# Side-chain changes in an antibody Fv directed at human proactivator polypeptide

The Fv covers a mostly helical surface of human proactivator polypeptide, where a stretch rich in acidic side chains lies beside a more hydrophobic patch and its adjoining loops. All structures and outcomes here are computed rather than measured, with effects on binding estimated from modelled interfaces.

Target sequence: AYVSDVYCEVCEFLVKEVTKLIDNNKTEKEILDAFDKMCSKLPKSLSEECQEVVDTYGSSILSILLEEVSPELVCSMLHLCSGTRHHHHHH

Starting Fv: VH: QVQLQQSGAELVKPGASVKLSCTPSGFTSTRYFIQWVKQRPEQGLEWIGRIFLYNGRTKYDPKFQGKATITADTSSNTAYLQLSSLTSEDTAVYYCASQLEGDLVGLFLAYWGQGTTVTVSS VL: DIEMTQSPSSLGVSVGEKVTMSCKSSQNLFFLYYNKYPLAWYQQKPGQSPKLLIYWASTRASGVPDRFTGTGSGTDFTLTISSVKAEDLAVYYCQQGVFPYITFGAGTKLELK

Co-folded model of the target and the binder:
């Protein structure tokens, strides 16, 4: 097992949370400042990994989503998920 | 232009502590890391750890747990490296460094301070 | 931990020679999004701070001369200097940047014969 599975799960959660804030017309600053609250919604066992992802990639997640890239592509674009994980459900 | 200004050289006795500083300028936000790197005389580079200036969160190489403490002052954006219980093995140049600003950042060290020499003498 | 092994530890050269040096990682440094590897090279001249030369295995940093080329994939990476100049005398370090850790190689020292 490698670390990417945990970081992938965290990233997908964060993409969903950021998308909700964008849809609710939150500003970039409000979204960036909300990242720590997003991490508090995850189990304690994922807290450190969530904090590392938001610090390193939080701004990138927001920027990519503001460019209207499909949410399911963001985490593979950041090398936090493998590109094959989402194809199992559409065939 | 991004610059990282480090504090001056330190001559200290074994068993003492020292606190080194690194003050960045030219960044457009505080959402970036300051990394600390050790280099003993005629030795390679060792990553000590980092701090995210926006929120003060740190991460350390396990070899430096208990030896190094990284902090920051958010009002001045100055990062600090404190070294405790100094021995001759702590004699080294200590660099601070930071990554490129941007949305496609890897953990690459694009900006480096001038280094602070710490000499631990018996 | 990912270990980075550089070879040779030192290398004697004449001005104008082509030089290659190796950096090997203990694990594949695969990065899907960029089809690239999170691998950097640094130059450190005597008495100076390290300077970023190459990142993403093959991208030259701003201001780095064309004679410096990074190549490689998987676990094996190479820095090439096509025609060495006296100003290239330095220690060269590779570095992996696989999130969340940073690891340096031990360095390759480039000296005049």
């Amino acid at each position: 097992a490698y670390v990417s599975d945990v970081y992938c799960e965290v990233c997908e959660f964060l993409v969903k949370e950021v998308t909700k804030l964008i849809d609710n017309n939150k500003t970039e600053k409000e979204i960036l400042d909300a990242f720590d609250k997003m991490c508090s919604k995850l189990p304690k066992s994922l807290s450190e990994e969530c904090q590392e992802v938001v610090d390193t990639y939080g701004s990138s997640i927001l920027s990519i989503l503001l460019e209207e890239v499909s949410p399911e592509l963001v985490c593979s674009m950041l090398h936090l998920c493998s590109g094959t994980r989402h194809h199992h459900h559409h065939h | 232009q991004v610059q990282l200004q480090q504090s001056g050289a330190e001559l200290v006795k074994p068993g003492a502590s020292v606190k080194l500083s690194c003050t960045p300028s030219g960044f457009t936000s505080t959402r970036y890391f300051i990394q600390w790197v050790k280099q003993r005389p005629e030795q390679g580079l060792e990553w000590i750890g980092r701090i995210f200036l926006y929120n003060g969160r740190t991460k350390y190489d396990p070899k430096f747990q208990g030896k190094a403490t990284i902090t920051a002052d958010t009002s001045s954006n100055t990062a600090y490296l404190q070294l405790s219980s100094l021995t001759s093995e702590d004699t080294a140049v200590y660099y601070c460094a930071s990554q490129l600003e941007g949305d496609l950042v890897g953990l690459f060290l694009a900006y480096w301070g001038q280094g602070t020499t710490v000499t631990v003498s018996s | 931990d990912i270990e980075m092994t550089q070879s040779p530890s030192s290398l004697g050269v004449s001005v104008g020679e082509k030089v290659t040096m190796s950096c090997k990682s203990s694990q594949n440094l695969f990065f899907l999004y960029y089809n690239k590897y999170p691998l950097a090279w640094y130059q450190q001249k005597p008495g100076q701070s390290p300077k970023l030369l190459i990142y993403w295995a093959s991208t030259r940093a701003s201001g780095v001369p064309d004679r410096f080329t990074g190549t490689g994939s998987g676990t094996d990476f190479t820095l090439t200097i096509s025609s060495v100049k006296a100003e290239d005398l330095a220690v060269y370090y590779c570095q992996q940047g696989v999130f969340p850790y940073i690891t340096f190689g031990a360095g390759t020292k480039l000296e005049l014969k």

Numbering is sequential along each chain. Binder residues carry the prefix H: (heavy) or L: (light), and unprefixed residues belong to the target. Each step modifies the template, meaning the best design so far, and is compared with it.

## Step 1: Y to R at position H:54 and L to I at position L:32

With arginine in CDR-H2 and isoleucine in CDR-L1, the Fv is predicted to bind more weakly. In the template, H:Y54 hydrogen-bonds to D33 and L:L32 makes a backbone hydrogen bond with H79. The variant cannot be placed reliably, so the fate of these bonds is unknown, and neither change can be blamed alone.

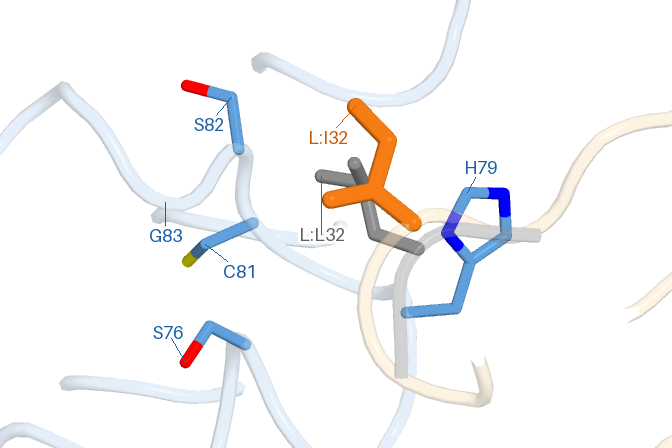
L to I at position L:32 is overlaid near S76, H79 and C81, with the old side chain gray, the new one orange and target residues blue. These views use one predicted model apiece and draw its polar contacts as dashes; the text follows the consensus of the predictions, so the two can differ.

## Step 2: L to F at position L:29

Phenylalanine at this CDR-L1 position gives a design predicted to bind more tightly, which becomes the template. L:L29 has no consistent partner, whereas L:F29 rests against H79, and H:L104 gains contact with S63. The larger, flat ring plausibly reaches the histidine more readily than leucine does.

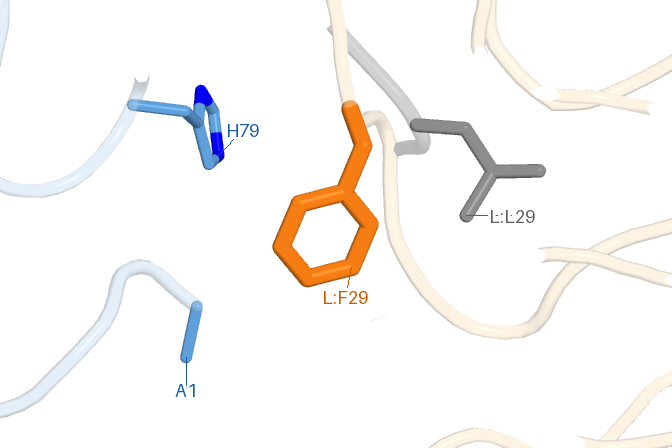
L to F at position L:29 is overlaid beside A1 and H79.

## Step 3: F to H at position L:99

The variant with histidine in CDR-L3 is predicted to bind much more weakly. L:F99 sits among Y7, E52, V53, T56, Y57 and L80, in a largely hydrophobic setting. A polar imidazole probably suits it poorly, although there is no dependable model of the new contacts.

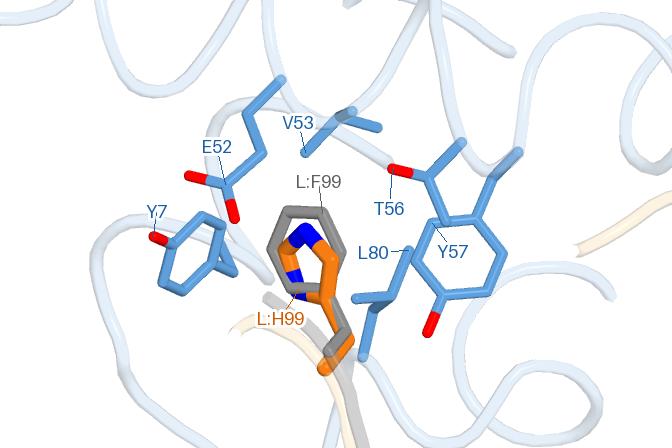
F to H at position L:99 is shown among Y7, V53, Y57 and L80.

## Step 4: L to I at position H:104 and F to M at position L:29

Isoleucine in CDR-H3 together with methionine in CDR-L1 is predicted to weaken binding. H:I104 keeps the leucine's backbone hydrogen bond and packing with S60 but loses S63, while L:M29 only grazes H79. Both sites give up contact, so either could contribute.

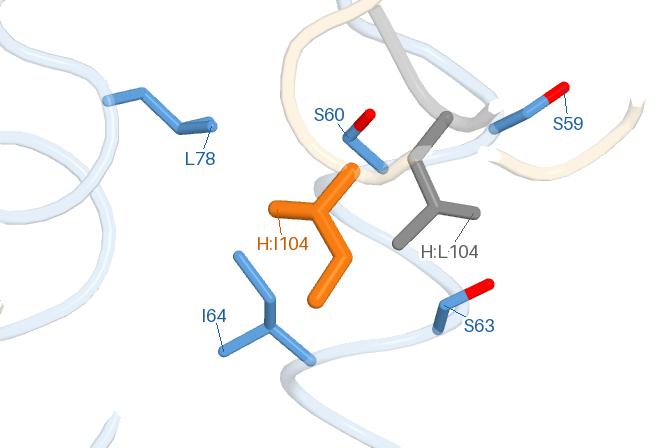
L to I at position H:104 is shown with S59, S60, S63 and I64.

## Step 5: L to H at position H:104

With histidine here, the Fv is predicted to bind more weakly. H:H104 lies against S59, giving up the leucine's contacts with S60 and S63. A new hydrogen bond from H:R50 to T56 apparently does not compensate.

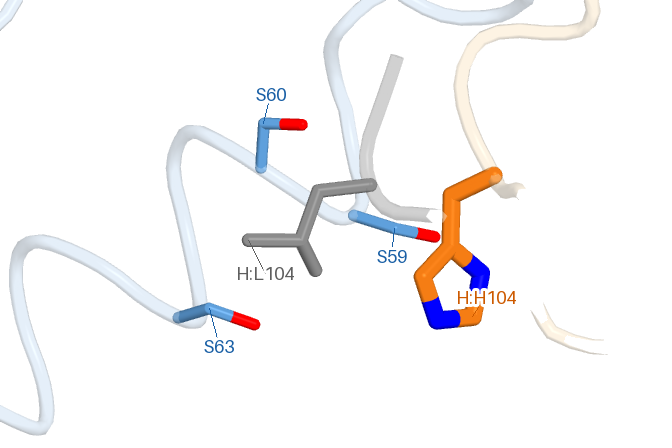
L to H at position H:104 is shown beside S59, S60 and S63.

## Step 6: F to Y at position L:99

The tyrosine variant is predicted to bind far more weakly. It adds only a hydroxyl to the ring lodged among Y7, V53, Y57 and L80, yet its placement on the target becomes uncertain. Taken with the histidine result, this suggests that the site tolerates polar groups poorly.

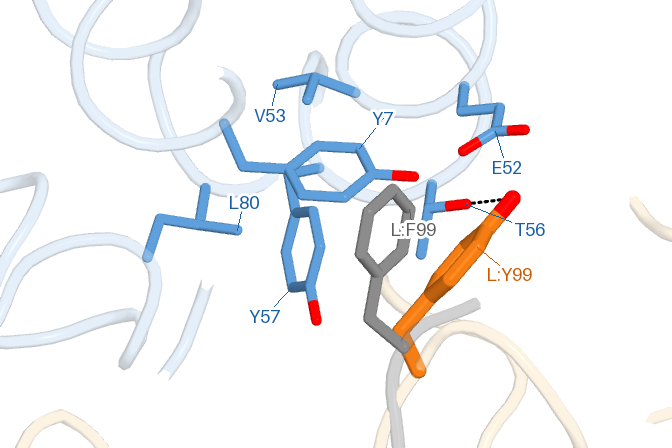
F to Y at position L:99 is shown among Y7, V53, Y57 and L80.

## Step 7: N to L at position H:55

Leucine at this CDR-H2 position yields an Fv predicted to bind more weakly. The amide of H:N55 hydrogen-bonds to D55, whereas leucine merely brushes it. The likely cost is the loss of a donor beside the carboxylate.

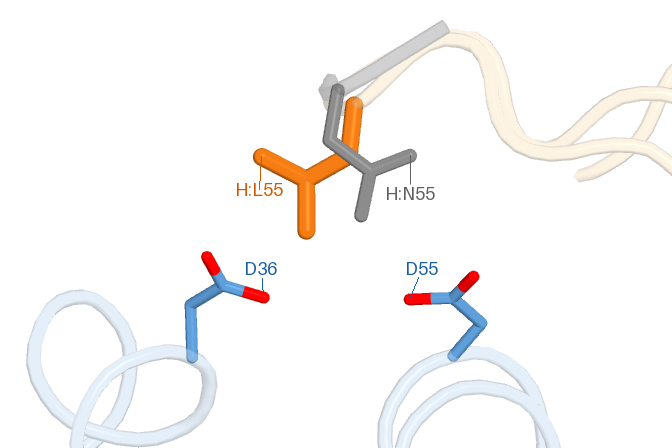
N to L at position H:55 is shown with D36 and D55.

## Step 8: R to I at position H:31

The design with isoleucine in CDR-H1 is predicted to bind much more weakly. H:R31 lies against the target's L32, and a short, branched side chain may lack the reach to do so. The variant's position is too uncertain to confirm this.

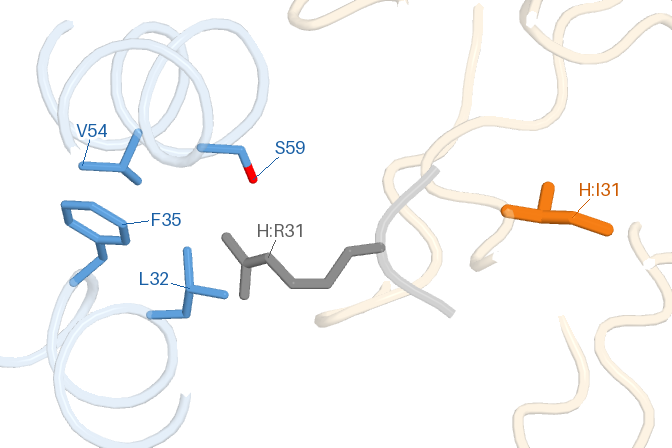
R to I at position H:31 is overlaid near the target's L32, F35 and V54.

## Step 9: F to I at position H:52

With isoleucine replacing this CDR-H2 phenylalanine, the Fv is predicted to bind far more weakly. H:F52 presses against D55, which also engages H:N55 and H:R57. The ring may support that polar arrangement, but the variant gives no trustworthy structure for comparison.

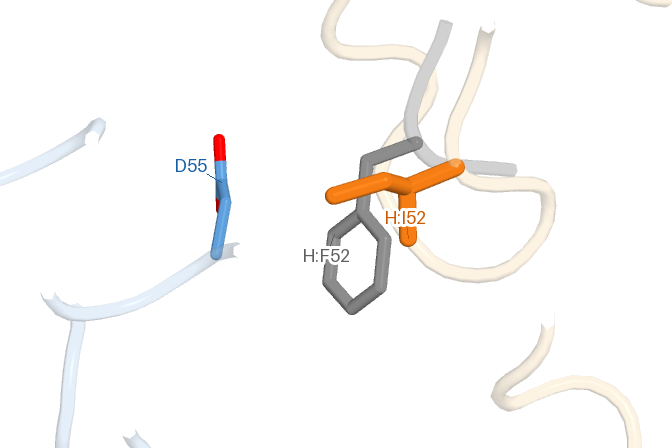
F to I at position H:52 is shown beside D55.

## Step 10: G to F at position L:97 and F to I at position L:99

This CDR-L3 double variant is predicted to bind much more tightly and becomes the template. L:F97 meets T56, where glycine has no lasting contact. L:I99 retains Y7, E52, V53 and Y57 while releasing T56 and L80.

Elsewhere, E52 gains a salt bridge with H:R50 and packing from L:P100, and the backbones of L:Y33 and M77 form a hydrogen bond. H:K59 loses its salt bridge to E52, and H:L104 leaves S60. Spreading nonpolar bulk along the loop may improve the fit, but the two changes cannot be credited separately.

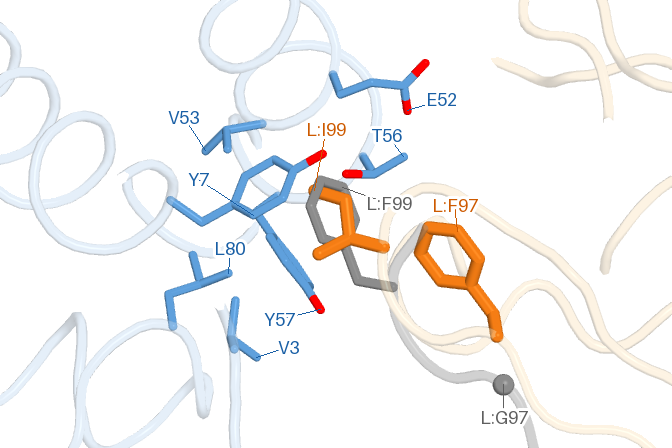
G to F at position L:97 and F to I at position L:99 are shown with Y7, E52, V53, T56 and Y57.

## Step 11: F to G at position L:29

The glycine variant is predicted to bind more weakly. Without the ring, this position scarcely reaches H79, and H:K59 also stops packing against E52. L:N28 gains a backbone hydrogen bond with H79, which seems an inadequate substitute for aromatic contact.

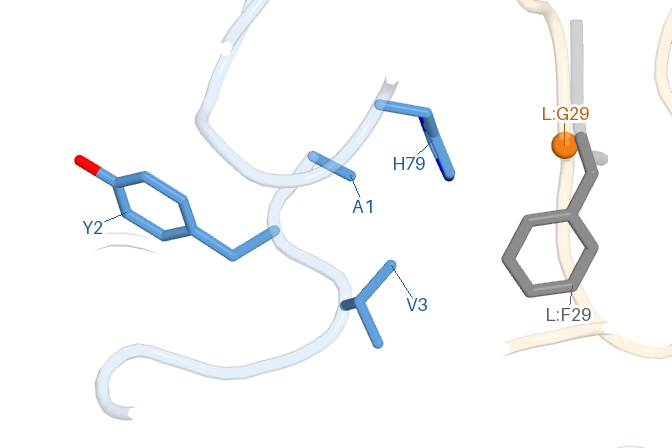
F to G at position L:29 is shown near A1, Y2, V3 and H79.

## Step 12: V to W at position H:105

With tryptophan in CDR-H3, the design is predicted to bind more weakly. H:W105 keeps the valine's contact with Y57 and adds S60 and L78, while H:K59 regains its salt bridge to E52 and H:L104 its backbone bond to S60. However, the H:R50 salt bridge to E52 and the L:F30 backbone bond to H79 disappear. The bulky indole may gain its contacts by displacing neighbouring loops.

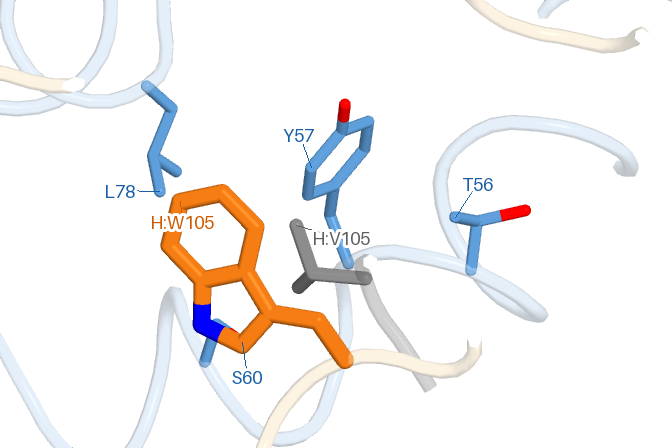
V to W at position H:105 is shown with T56, Y57, S60 and L78.

## Step 13: Y to I at position L:33

Isoleucine in place of this CDR-L1 tyrosine is predicted to weaken binding. Packing against I64 and M77 survives, but the hydrogen bond to E67 and the backbone pairing with M77 do not. L:F30 also loses its backbone bond to H79. Hydrophobic contact alone appears insufficient here.

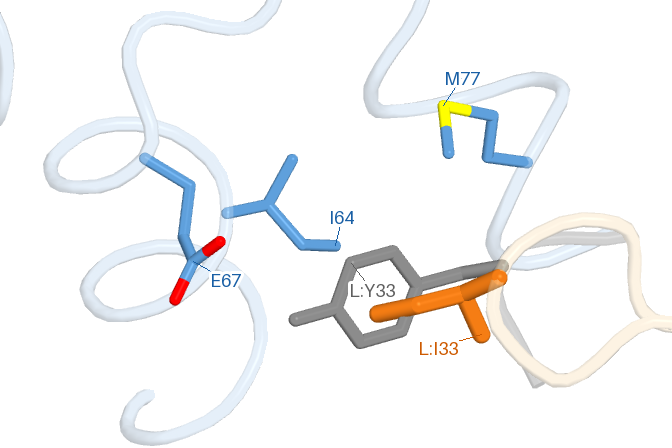
Y to I at position L:33 is shown with I64, E67 and M77.

## Step 14: L to G at position H:104

The Fv with glycine here is predicted to bind more tightly, and the change is carried forward. H:L104 by now rests on T56, whereas H:G104 only skims S60, so direct contacts do not explain the gain. Glycine may let CDR-H3 settle in a way that leucine, isoleucine and histidine cannot.

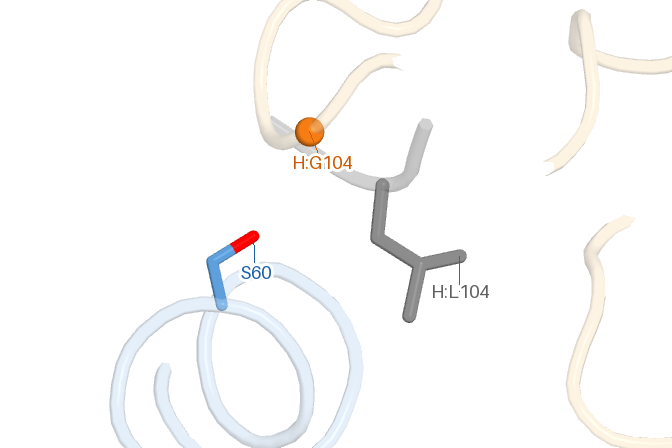
L to G at position H:104 is overlaid beside S60.

## Step 15: F to L at position L:29 and F to W at position L:31

This CDR-L1 double variant is predicted to bind much more weakly. In the template, L:F29 contacts Y2 and H79, and L:F31 contacts Y57, L78 and H79. Neither replacement holds a stable contact, and the Fv shifts on the target. L:L32 parts from M77 and H:V105 from Y57, although H:L107 gains T56. The pair seems to unseat the loop.

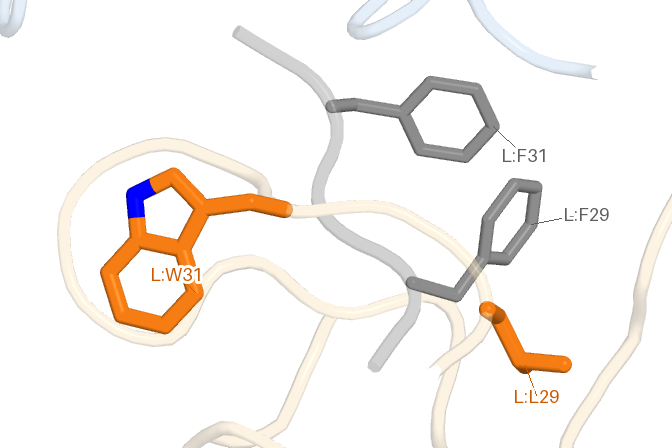
F to L at position L:29 and F to W at position L:31 are overlaid, with no target residue near enough to draw.

## Step 16: F to L at position L:29

With leucine restored on its own, the design is predicted to bind far more weakly. Packing against Y2 and H79 vanishes, as do the L:Y33 hydrogen bond to E67 and the L:F97 contact with T56. In exchange, H:G104 forms a backbone bond with S60 and H:L107 meets T56. This change alone thus suffices for a large loss, leaving the effect of tryptophan in step 15 unresolved.

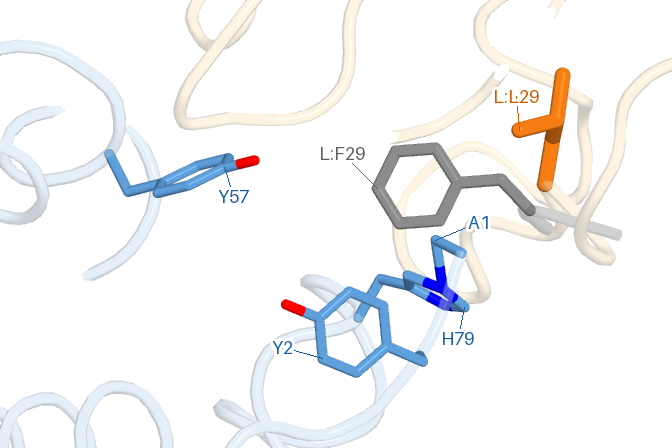
F to L at position L:29 is shown with A1, Y2, Y57 and H79.

## Step 17: Y to I at position L:33 and P to E at position L:100

Carrying both light-chain changes, the Fv is predicted to bind much more weakly. L:I33 still touches I64 and M77 but loses V69 and the hydrogen bonds to E67 and M77. L:E100 trades the proline's contact with E52 for packing and a hydrogen bond with Y7.

T56 passes from L:F97 to L:I99, L:F31 leaves H79, and H:K59 loses a salt bridge with E48. A carboxylate near the acidic helix may add to the cost seen in step 13, but the glutamate is not tested alone.

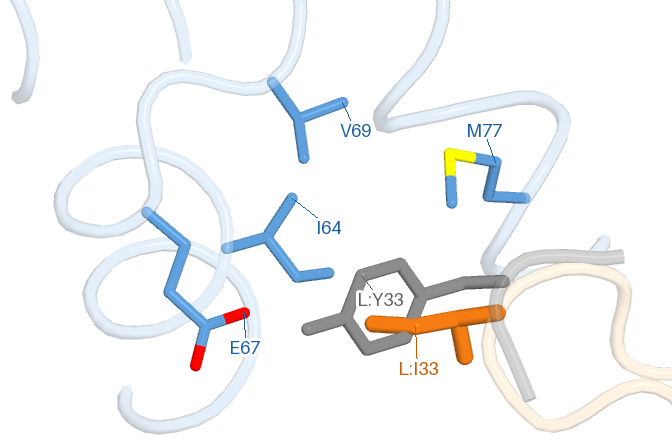
Y to I at position L:33 is shown with I64, E67, V69 and M77.

## Step 18: F to L at position H:52 and L to I at position H:107

This heavy-chain double variant is predicted to bind far more weakly. Local contacts explain little: H:L52 still packs against D55, and H:I107, like the leucine before it, only brushes the target. Farther away, H:Y54 loses its hydrogen bond to D33 and L:F31 loses Y57 and L78, while the light chain gains contacts with L73, M77 and L80. The loss may stem from this rearrangement, which cannot be assigned to either change.

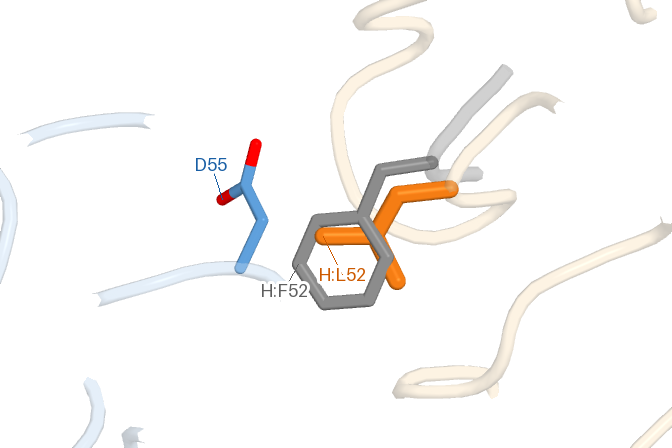
F to L at position H:52 is shown beside D55.

## The resulting design and its interface

The best design overall is the template from step 14, which is predicted to bind much more tightly than the starting Fv. It carries L to F at position L:29, G to F at position L:97, F to I at position L:99 and L to G at position H:104.

Final Fv: VH: QVQLQQSGAELVKPGASVKLSCTPSGFTSTRYFIQWVKQRPEQGLEWIGRIFLYNGRTKYDPKFQGKATITADTSSNTAYLQLSSLTSEDTAVYYCASQLEGDGVGLFLAYWGQGTTVTVSS VL: DIEMTQSPSSLGVSVGEKVTMSCKSSQNFFFLYYNKYPLAWYQQKPGQSPKLLIYWASTRASGVPDRFTGTGSGTDFTLTISSVKAEDLAVYYCQQFVIPYITFGAGTKLELK

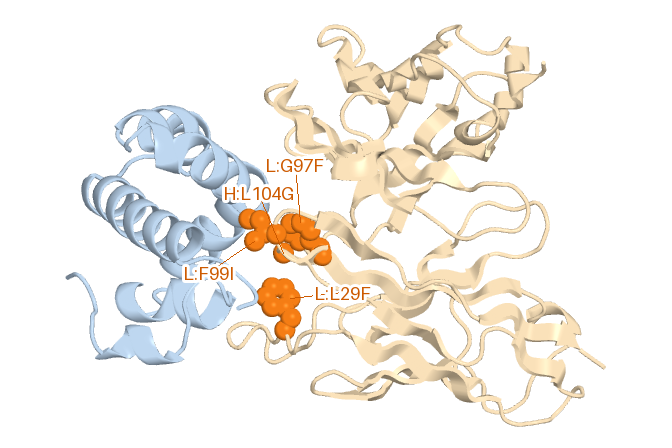
The whole final complex is shown with the target pale blue, the binder pale orange and the side chains that differ from the start as orange spheres.

On the acidic surface, the predictions favor hydrogen-bond donors and positive charges: H:Y54 for D33, H:N55 for D55, H:R57 for D36 and D55, and H:K59 for E48 and E52. Of these, only H:N55 is tested in isolation. Alongside them, the preferred residues are an aromatic H:F52 against D55 and a long H:R31, which both packs against the target's L32 and bonds to its backbone.

On the more hydrophobic surface, the predictions favor an aromatic CDR-L1, with L:F29 against Y2 and H79, L:F31 against Y57, L78 and H79, and L:Y33 combining packing with a hydrogen bond to E67. CDR-L3 fares best with the nonpolar pair L:F97 and L:I99, and CDR-H3 with the small residues H:G104 and H:V105. The models argue against polar rings at L:99, tryptophan at H:105, and replacing the rings or donors at L:29, L:33, H:31, H:52 and H:55 with aliphatic side chains.